Mutations in an antibody Fv against small ribosomal subunit protein uS17

The target was small ribosomal subunit protein uS17: MNKNEKMVRSLMGTVVSNKMNDTVVVRVERRVKHPKYGKFIKRSTKIHAHDKGNEGQIGDIVTIRECRPISKTKSWTLVKINERAEKVE

The starting antibody Fv was: VH: EVQLVQSGAEVKKPGSSVKVSCKASGGTFSSSIISWVRQAPGQGLEWMGVITVKLGLTNYAQKFQGRVTITADESTSTAYMELSSLRSEDTAVYYCARLNRSGNTLDYWGQGTLVTVSS VL: NFMLTQPHSVSESPGKTVTISCTRSSGDIRSVYIQWYQQRPGSAPTTVIYEDNKRPSGVPDRFSGSIDSSSNSASLTISGLKTEDEADYYCQSLGDDGLYDVFGGGTKLTVL

A model of the two together, with the target as the first chain:
């Protein structure tokens, strides 16, 4: 890790789109208690993250962090790729 | 000023569950990041997990994965930590703590909740 | 993830200076911010140092934090020791991927 860059609180998710230049869409899942039934259910949020050079591929497990807004919908950036998606041949 | 007030002490039997509440006042709850930290008698601080309230996202320490559930209710400004399958080793004071704006410092701590697990 | 190792206990006389170490087991100490918490008996922890060397409002300047890259450690230094400084002290940082918190094992400071 670059010694001038300190680790900051981050999120982990799955890349679901990389169609845009320097951008990945990352699905981050959460568990919430259903207000009526009381059972936990999964919800997800899609976050647009800056990905200089389009390093992220669909299916990759990635870490993203919050940053200064780059655009109206993009205030996150890709920190690292934790796990590559396997290619299907 | 941010204040965190936790639910009262509990005595539980092995195998049961406990749910500790942490009611926040002051500041904006929806932007809060709340960690849960426990401390067994005579022992150090042990991080259990965290919730990012705005996103409903949790991260748990590996040791507690599968047994801990951290939630938040924005309508009551209250975070919860539920620990299941209790064992005598789970006897501890359980703290909630709010991370500061930078996300790296636990600046506001609840008073702690003693959970005693005994047969 | 890595561990943060602290001495179990340290002791020193009033008016003297004590240093409590926090050694990172793997990875570079400079890649994380180190916090220090004070916990008096029966009380919740409170922050005495954050972001390696910064003091919250109300913490006396006799508390200081530093980083030593050669030993891969952080240090809390308390000068002009007072009896009220007798407490447990914990270092803490984020883990390698920014998802978890790591606490040191804690150091009991006795002021003789």
């Amino acid at each position: 890790m670059n010694k001038n860059e300190k680790m900051v609180r981050s999120l982990m998710g799955t890349v679901v789109s990389n169609k845009m230049n320097d951008t990945v869409v990352v699905r981050v899942e959460r568990r919430v208690k259903h207000p009526k039934y009381g059972k936990f259910i999964k919800r997800s949020t899609k976050i647009h993250a800056h990905d200089k050079g389009n390093e992220g591929q669909i299916g990759d497990i990635v870490t993203i962090r919050e940053c200064r807004p780059i655009s109206k919908t993009k205030s996150w950036t890709l920190v690292k790729i934790n796990e590559r998606a396997e290619k299907v041949e | 000023e941010v204040q965190l007030v936790q639910s009262g002490a509990e005595v539980k039997k092995p195998g049961s569950s406990v749910k500790v509440s942490c009611k926040a006042s002051g500041g904006t709850f929806s932007s809060s990041i709340i960690s849960w930290v426990r401390q067994a008698p005579g022992q150090g601080l042990e991080w259990m997990g965290v919730i990012t309230v705005k996103l409903g996202l949790t991260n748990y320490a590996q040791k507690f994965q599968g047994r801990v559930t951290i939630t938040a209710d924005e309508s009551t400004s209250t975070a919860y930590m539920e620990l299941s399958s209790l064992r005598s080793e789970d006897t501890a004071v359980y703290y909630c703590a709010r991370l500061n704006r930078s996300g790296n410092t636990l600046d506001y701590w609840g008073q702690g909740t003693l959970v005693t697990v005994s047969s | 993830n890595f561990m943060l190792t602290q001495p179990h206990s340290v002791s020193e006389s009033p008016g003297k200076t004590v240093t409590i170490s926090c050694t990172r087991s793997s990875g570079d100490i400079r890649s994380v911010y180190i916090q220090w918490y004070q916990q008096r008996p029966g009380s919740a922890p409170t922050t005495v140092i954050y972001e390696d060397n910064k003091r919250p409002s109300g913490v006396p300047d006799r508390f200081s934090g530093s980083i030593d890259s050669s030993s891969n450690s952080a240090s809390l230094t308390i000068s002009g020791l007072k009896t009220e400084d007798e407490a447990d002290y914990y270092c803490q940082s984020l883990g390698d991927d920014g998802l978890y918190d790591v606490f040191g094992g804690g150091t009991k400071l006795t002021v003789l």

The site centred on a target loop running from Lys6 to Ser10. Light-chain Tyr33 and Asp52 met target Lys6, light-chain Leu94 lay against target Met7, Val8 and Arg9, and light-chain Asp101 formed a salt bridge with that arginine. Nearby, CDR-H2 rested on the target strand residues Leu11, Val28 and Arg30. Residues are numbered sequentially along each chain, without an antibody numbering scheme. All structures were computed models, and all binding outcomes were predicted from them rather than measured.

The first trial changed light-chain Leu94 to Met, and the variant scored far below the starting design, which remained the incumbent, or best design so far. This CDR-L3 leucine had touched target Met7, Val8 and Arg9, whereas the methionine variant could not be placed reliably on the target. Both side chains are hydrophobic, so leucine's branched shape may have mattered.

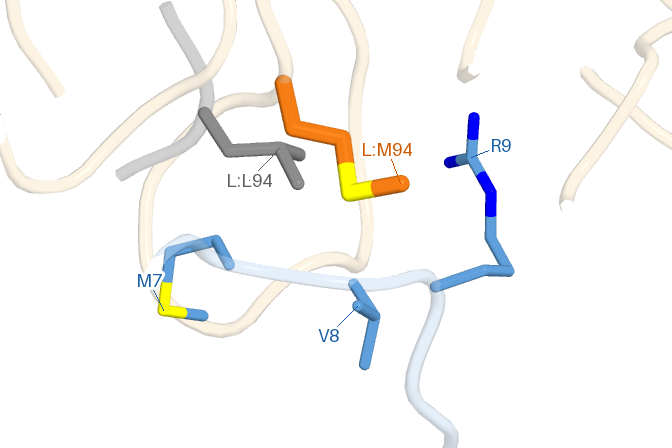
Light-chain Leu94 to Met, with the old side chain in gray, the new one in orange, and target Met7, Val8 and Arg9 in blue. The close-ups each come from a single predicted structure, whose polar contacts are dashed; only those that persist from model to model count as bonds in the text.

Mutating heavy-chain Leu57 to Ile was predicted to improve binding, and this variant became the incumbent. Either residue at this CDR-H2 position lay against target Leu11, Val28 and Arg30, but heavy-chain Leu55 now also reached target Trp76. Moving the branch closer to the backbone preserved the hydrophobic character and may have settled the loop more snugly on the strands.

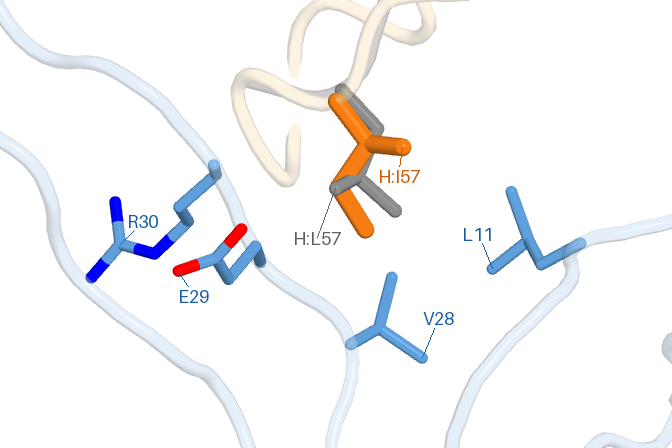
Heavy-chain Leu57 to Ile, beside target Leu11, Val28, Glu29 and Arg30.

With light-chain Gly98 to Asn, predicted binding was greatly reduced, and the mutation was dropped. The glycine, in CDR-L3, had formed a hydrogen bond between its backbone and that of target Ser10, and the variant gave no dependable model of the complex. Glycine allows close approaches and unusual backbone angles, either of which asparagine might have hindered.

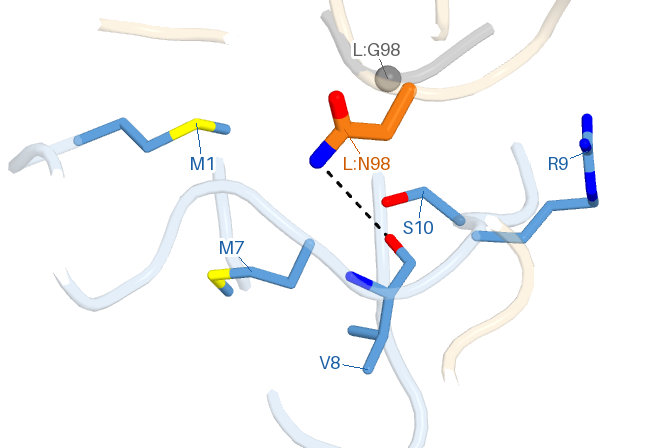
Light-chain Gly98 to Asn, with target Met1 and Met7 through Ser10.

The next trial, light-chain Gly98 to His, scored far below the incumbent. Its binding arrangement was too uncertain to show what became of the bond to target Ser10. Similar results from an amide and an imidazole ring suggested that the loss of glycine itself was the problem.

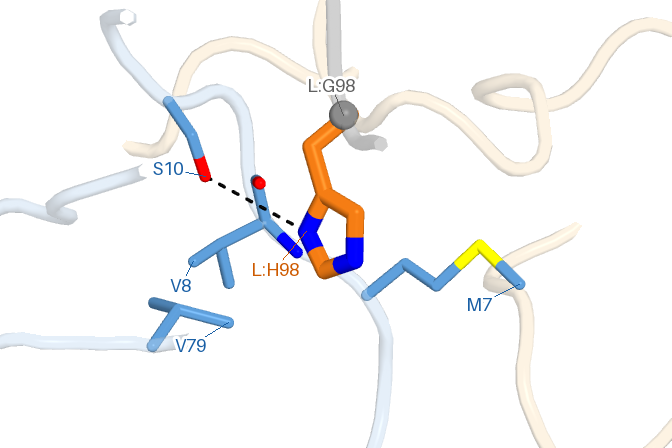
Light-chain Gly98 to His, near target Met7, Val8, Ser10 and Val79.

Changing light-chain Asp97 to Gln left predicted binding essentially unchanged, so the incumbent stayed. This CDR-L3 aspartate had only grazed target Met7, Ser10, Met12, Thr63 and Lys80. The longer, neutral glutamine made a hydrogen bond to target Asn82, and heavy-chain Thr69 gained contact with target Phe40. Additional contacts in a model did not necessarily bring an advantage.

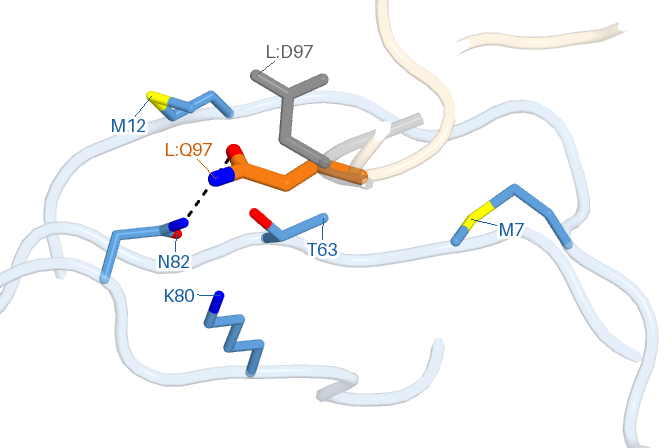
Light-chain Asp97 to Gln, among target Met7, Met12, Thr63, Lys80 and Asn82.

Light-chain Tyr33 to Pro was predicted to be severely damaging and was not kept. The CDR-L1 tyrosine had rested against target Lys6, and no convincing complex emerged with proline. The mutation removed a broad ring suited to lysine's long hydrocarbon stem and also restricted the backbone, so either effect could have contributed.

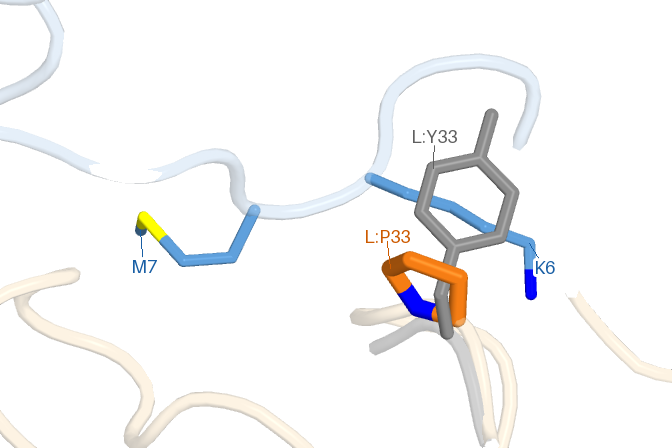
Light-chain Tyr33 to Pro, laid onto the earlier design's pose beside target Lys6 and Met7.

The variant carrying light-chain Gly98 to Tyr was expected to be a weaker binder than the incumbent and was set aside. Tyrosine preserved the backbone hydrogen bond to target Ser10 and leaned on target Met7, while light-chain Leu94 lost its own contact with that methionine. The penalty was smaller than with asparagine or histidine, so size alone could not explain the series. Perhaps the ring's packing partly repaid the cost of replacing glycine.

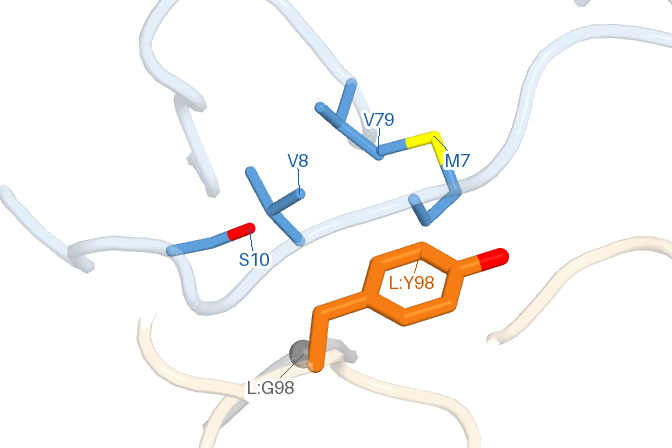
Light-chain Gly98 to Tyr, with target Met7, Val8, Ser10 and Val79.

In CDR-L1, light-chain Arg30 to Val was predicted to be tolerated, without displacing the incumbent. Both residues used their backbone to hydrogen-bond with target Lys6, which may explain why such different side chains were interchangeable. Elsewhere, heavy-chain Leu55 gained a backbone hydrogen bond to target Arg30 and heavy-chain Thr69 met target Phe40, with no net benefit.

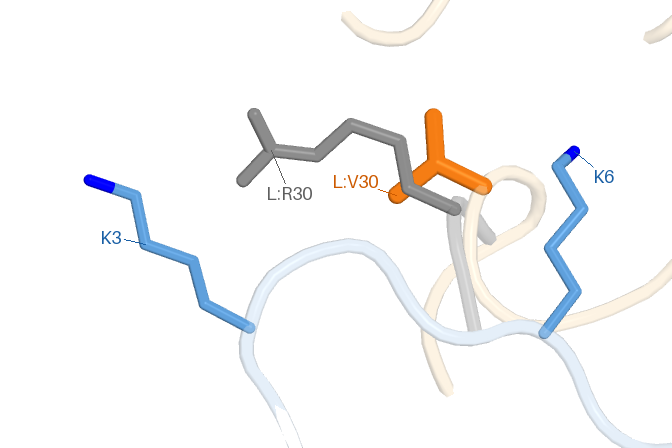
Light-chain Arg30 to Val, beside target Lys3 and Lys6.

A trial of light-chain Leu99 to Thr scored about level with the incumbent and was not carried forward. The CDR-L3 leucine had covered target Leu11 and Met12 and made a backbone hydrogen bond to target Arg9. Of these partners, the smaller threonine retained only Leu11. A new salt bridge between heavy-chain Lys54 and target Glu66, together with contact between light-chain Asp97 and target Met12, may have offset the losses.

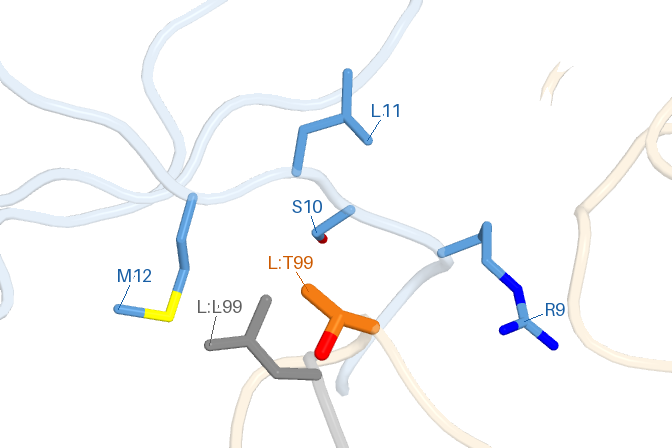
Light-chain Leu99 to Thr, alongside target Arg9, Ser10, Leu11 and Met12.

Heavy-chain Asn104 to Val was predicted to be advantageous, and it joined heavy-chain Ile57 in the incumbent. The CDR-H3 asparagine had merely brushed target Met7 and Val8, whereas the new side chain packed against the latter. Heavy-chain Ser102 also gained contact with target Val8 and a backbone-to-backbone hydrogen bond with target Arg9. A compact nonpolar group probably suited the target's valine better than an amide did, and may have helped align the two loops.

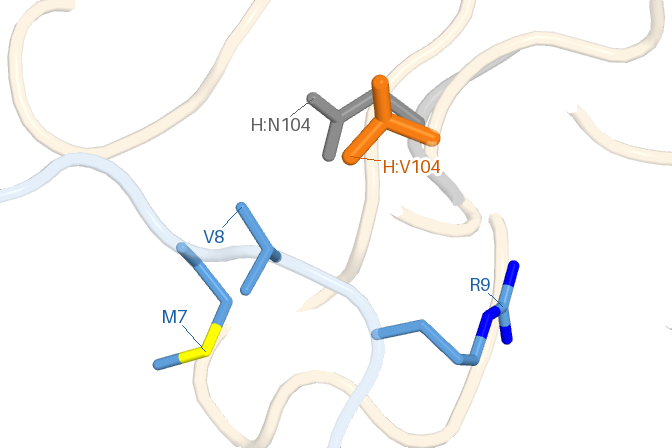
Heavy-chain Asn104 to Val, with target Met7, Val8 and Arg9.

After the mutation of heavy-chain Leu99 to Tyr, predicted binding was about the same, and leucine was retained. This CDR-H3 position went from scarcely reaching target Arg9 to both packing against it and hydrogen-bonding with it. Heavy-chain Glu82 also gained a salt bridge with target Lys33. The contacts did not explain why no improvement followed.

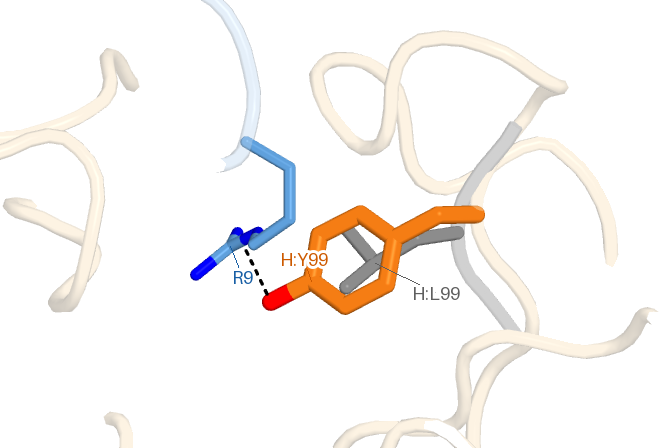
Heavy-chain Leu99 to Tyr, next to target Arg9.

Light-chain Leu94 to Asp was predicted to impair binding sharply, leaving the incumbent in place. Leucine had spanned target Met7, Val8 and Arg9, but the aspartate variant had no trustworthy placement. Although an acid might seem a natural partner for the arginine, it offered little nonpolar surface. Taken with the methionine result, this suggested a need for both hydrophobicity and a particular shape.

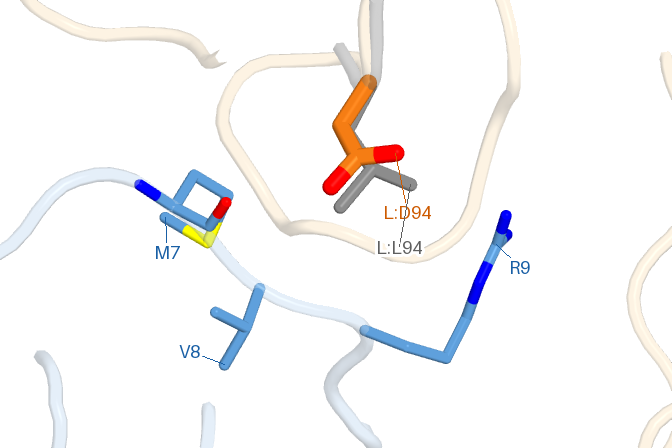
Light-chain Leu94 to Asp, superimposed on the earlier design's pose with target Met7, Val8 and Arg9.

With light-chain Tyr33 to Lys, the design was expected to be a much weaker binder and was discarded. Tyrosine had supported target Lys6, and the variant's complex was too uncertain to interpret. Repulsion between the lysines was plausible, but since proline had also fared badly, loss of the aromatic ring was the simpler shared explanation.

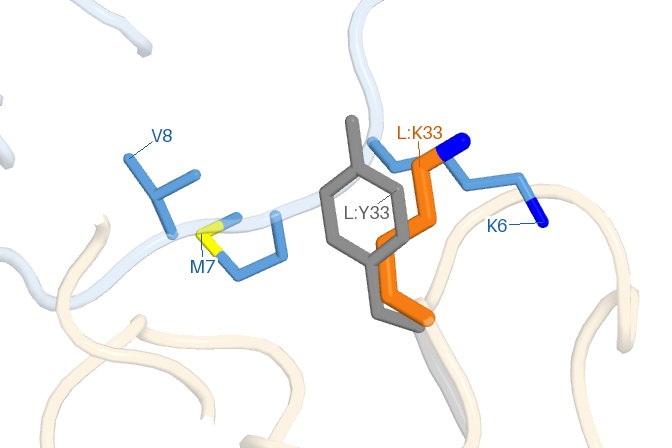
Light-chain Tyr33 to Lys, laid onto the earlier design's pose near target Lys6, Met7 and Val8.

The mutation of light-chain Gly95 to Asp scored above the incumbent and was carried forward. This CDR-L3 position made only glancing contact with target Met7 before and after. The gains appeared next door, where light-chain Asp96 formed a backbone hydrogen bond to target Lys80 and light-chain Asp97 a hydrogen bond to target Asn82. The effect was therefore probably indirect, perhaps through a change in the loop's shape or flexibility.

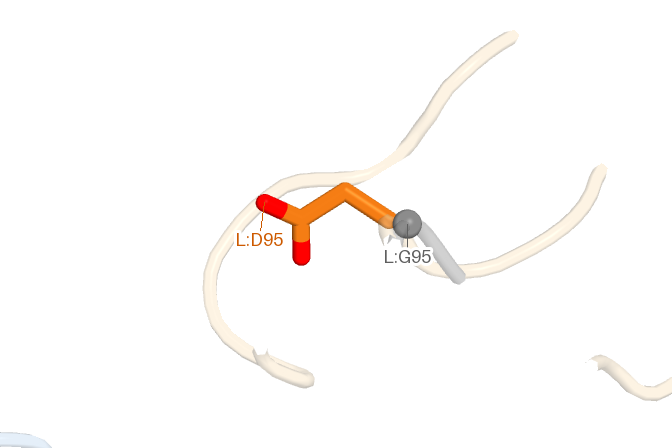
Light-chain Gly95 to Asp, with no target residue close enough to be drawn.

Changing heavy-chain Val104 to Phe greatly reduced predicted binding, so valine stayed. It had fitted against target Val8, while the phenylalanine variant yielded no reliable binding arrangement. As valine had outperformed both a polar amide and a large ring, the space seemed to suit a small hydrophobic group.

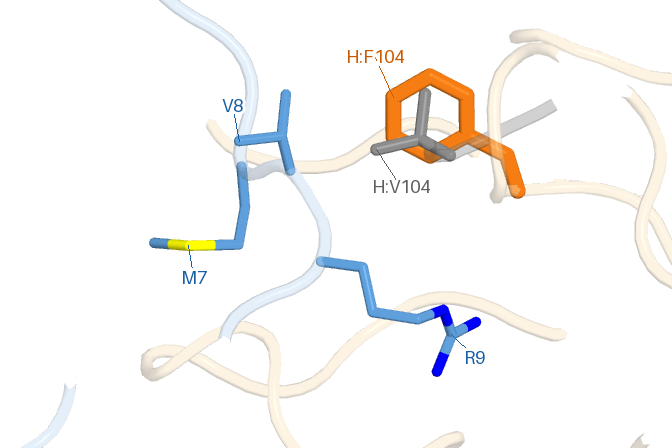
Heavy-chain Val104 to Phe, beside target Met7, Val8 and Arg9.

The best design overall combined heavy-chain Leu57 to Ile, heavy-chain Asn104 to Val and light-chain Gly95 to Asp. It scored far above the starting design, and its interface was modelled with moderate confidence.

Its sequence was: VH: EVQLVQSGAEVKKPGSSVKVSCKASGGTFSSSIISWVRQAPGQGLEWMGVITVKLGITNYAQKFQGRVTITADESTSTAYMELSSLRSEDTAVYYCARLNRSGVTLDYWGQGTLVTVSS VL: NFMLTQPHSVSESPGKTVTISCTRSSGDIRSVYIQWYQQRPGSAPTTVIYEDNKRPSGVPDRFSGSIDSSSNSASLTISGLKTEDEADYYCQSLDDDGLYDVFGGGTKLTVL

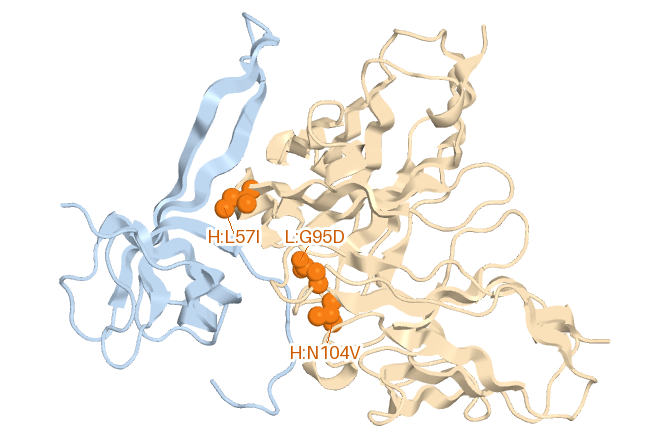
The whole final complex, with the target in pale blue, the binder in pale orange, and side chains that differ from the start as orange spheres.

The predictions favored a binder that held the target's Lys6 to Ser10 loop through backbone hydrogen bonds and closely fitted side chains. That meant an aromatic tyrosine at light-chain position 33 against target Lys6, leucine at light-chain position 94 across target Met7 to Arg9, glycine at light-chain position 98 beside target Ser10, and a compact valine at heavy-chain position 104 on target Val8. Light-chain Asp52 and Asp101 supplied acidic partners for target Lys6 and Arg9, respectively, although no trial tested them.

Around that core, the predictions favored isoleucine at heavy-chain position 57 on target Leu11 and Val28, and aspartate at light-chain position 95, whose neighbours reached target Lys80 and Asn82. Light-chain positions 30, 97 and 99 and heavy-chain position 99 each accepted the one alternative tried, without gain. The changes to avoid, on these predictions, were replacing light-chain Gly98, removing the ring of light-chain Tyr33, altering the shape or charge of light-chain Leu94, and putting a bulky ring at heavy-chain position 104.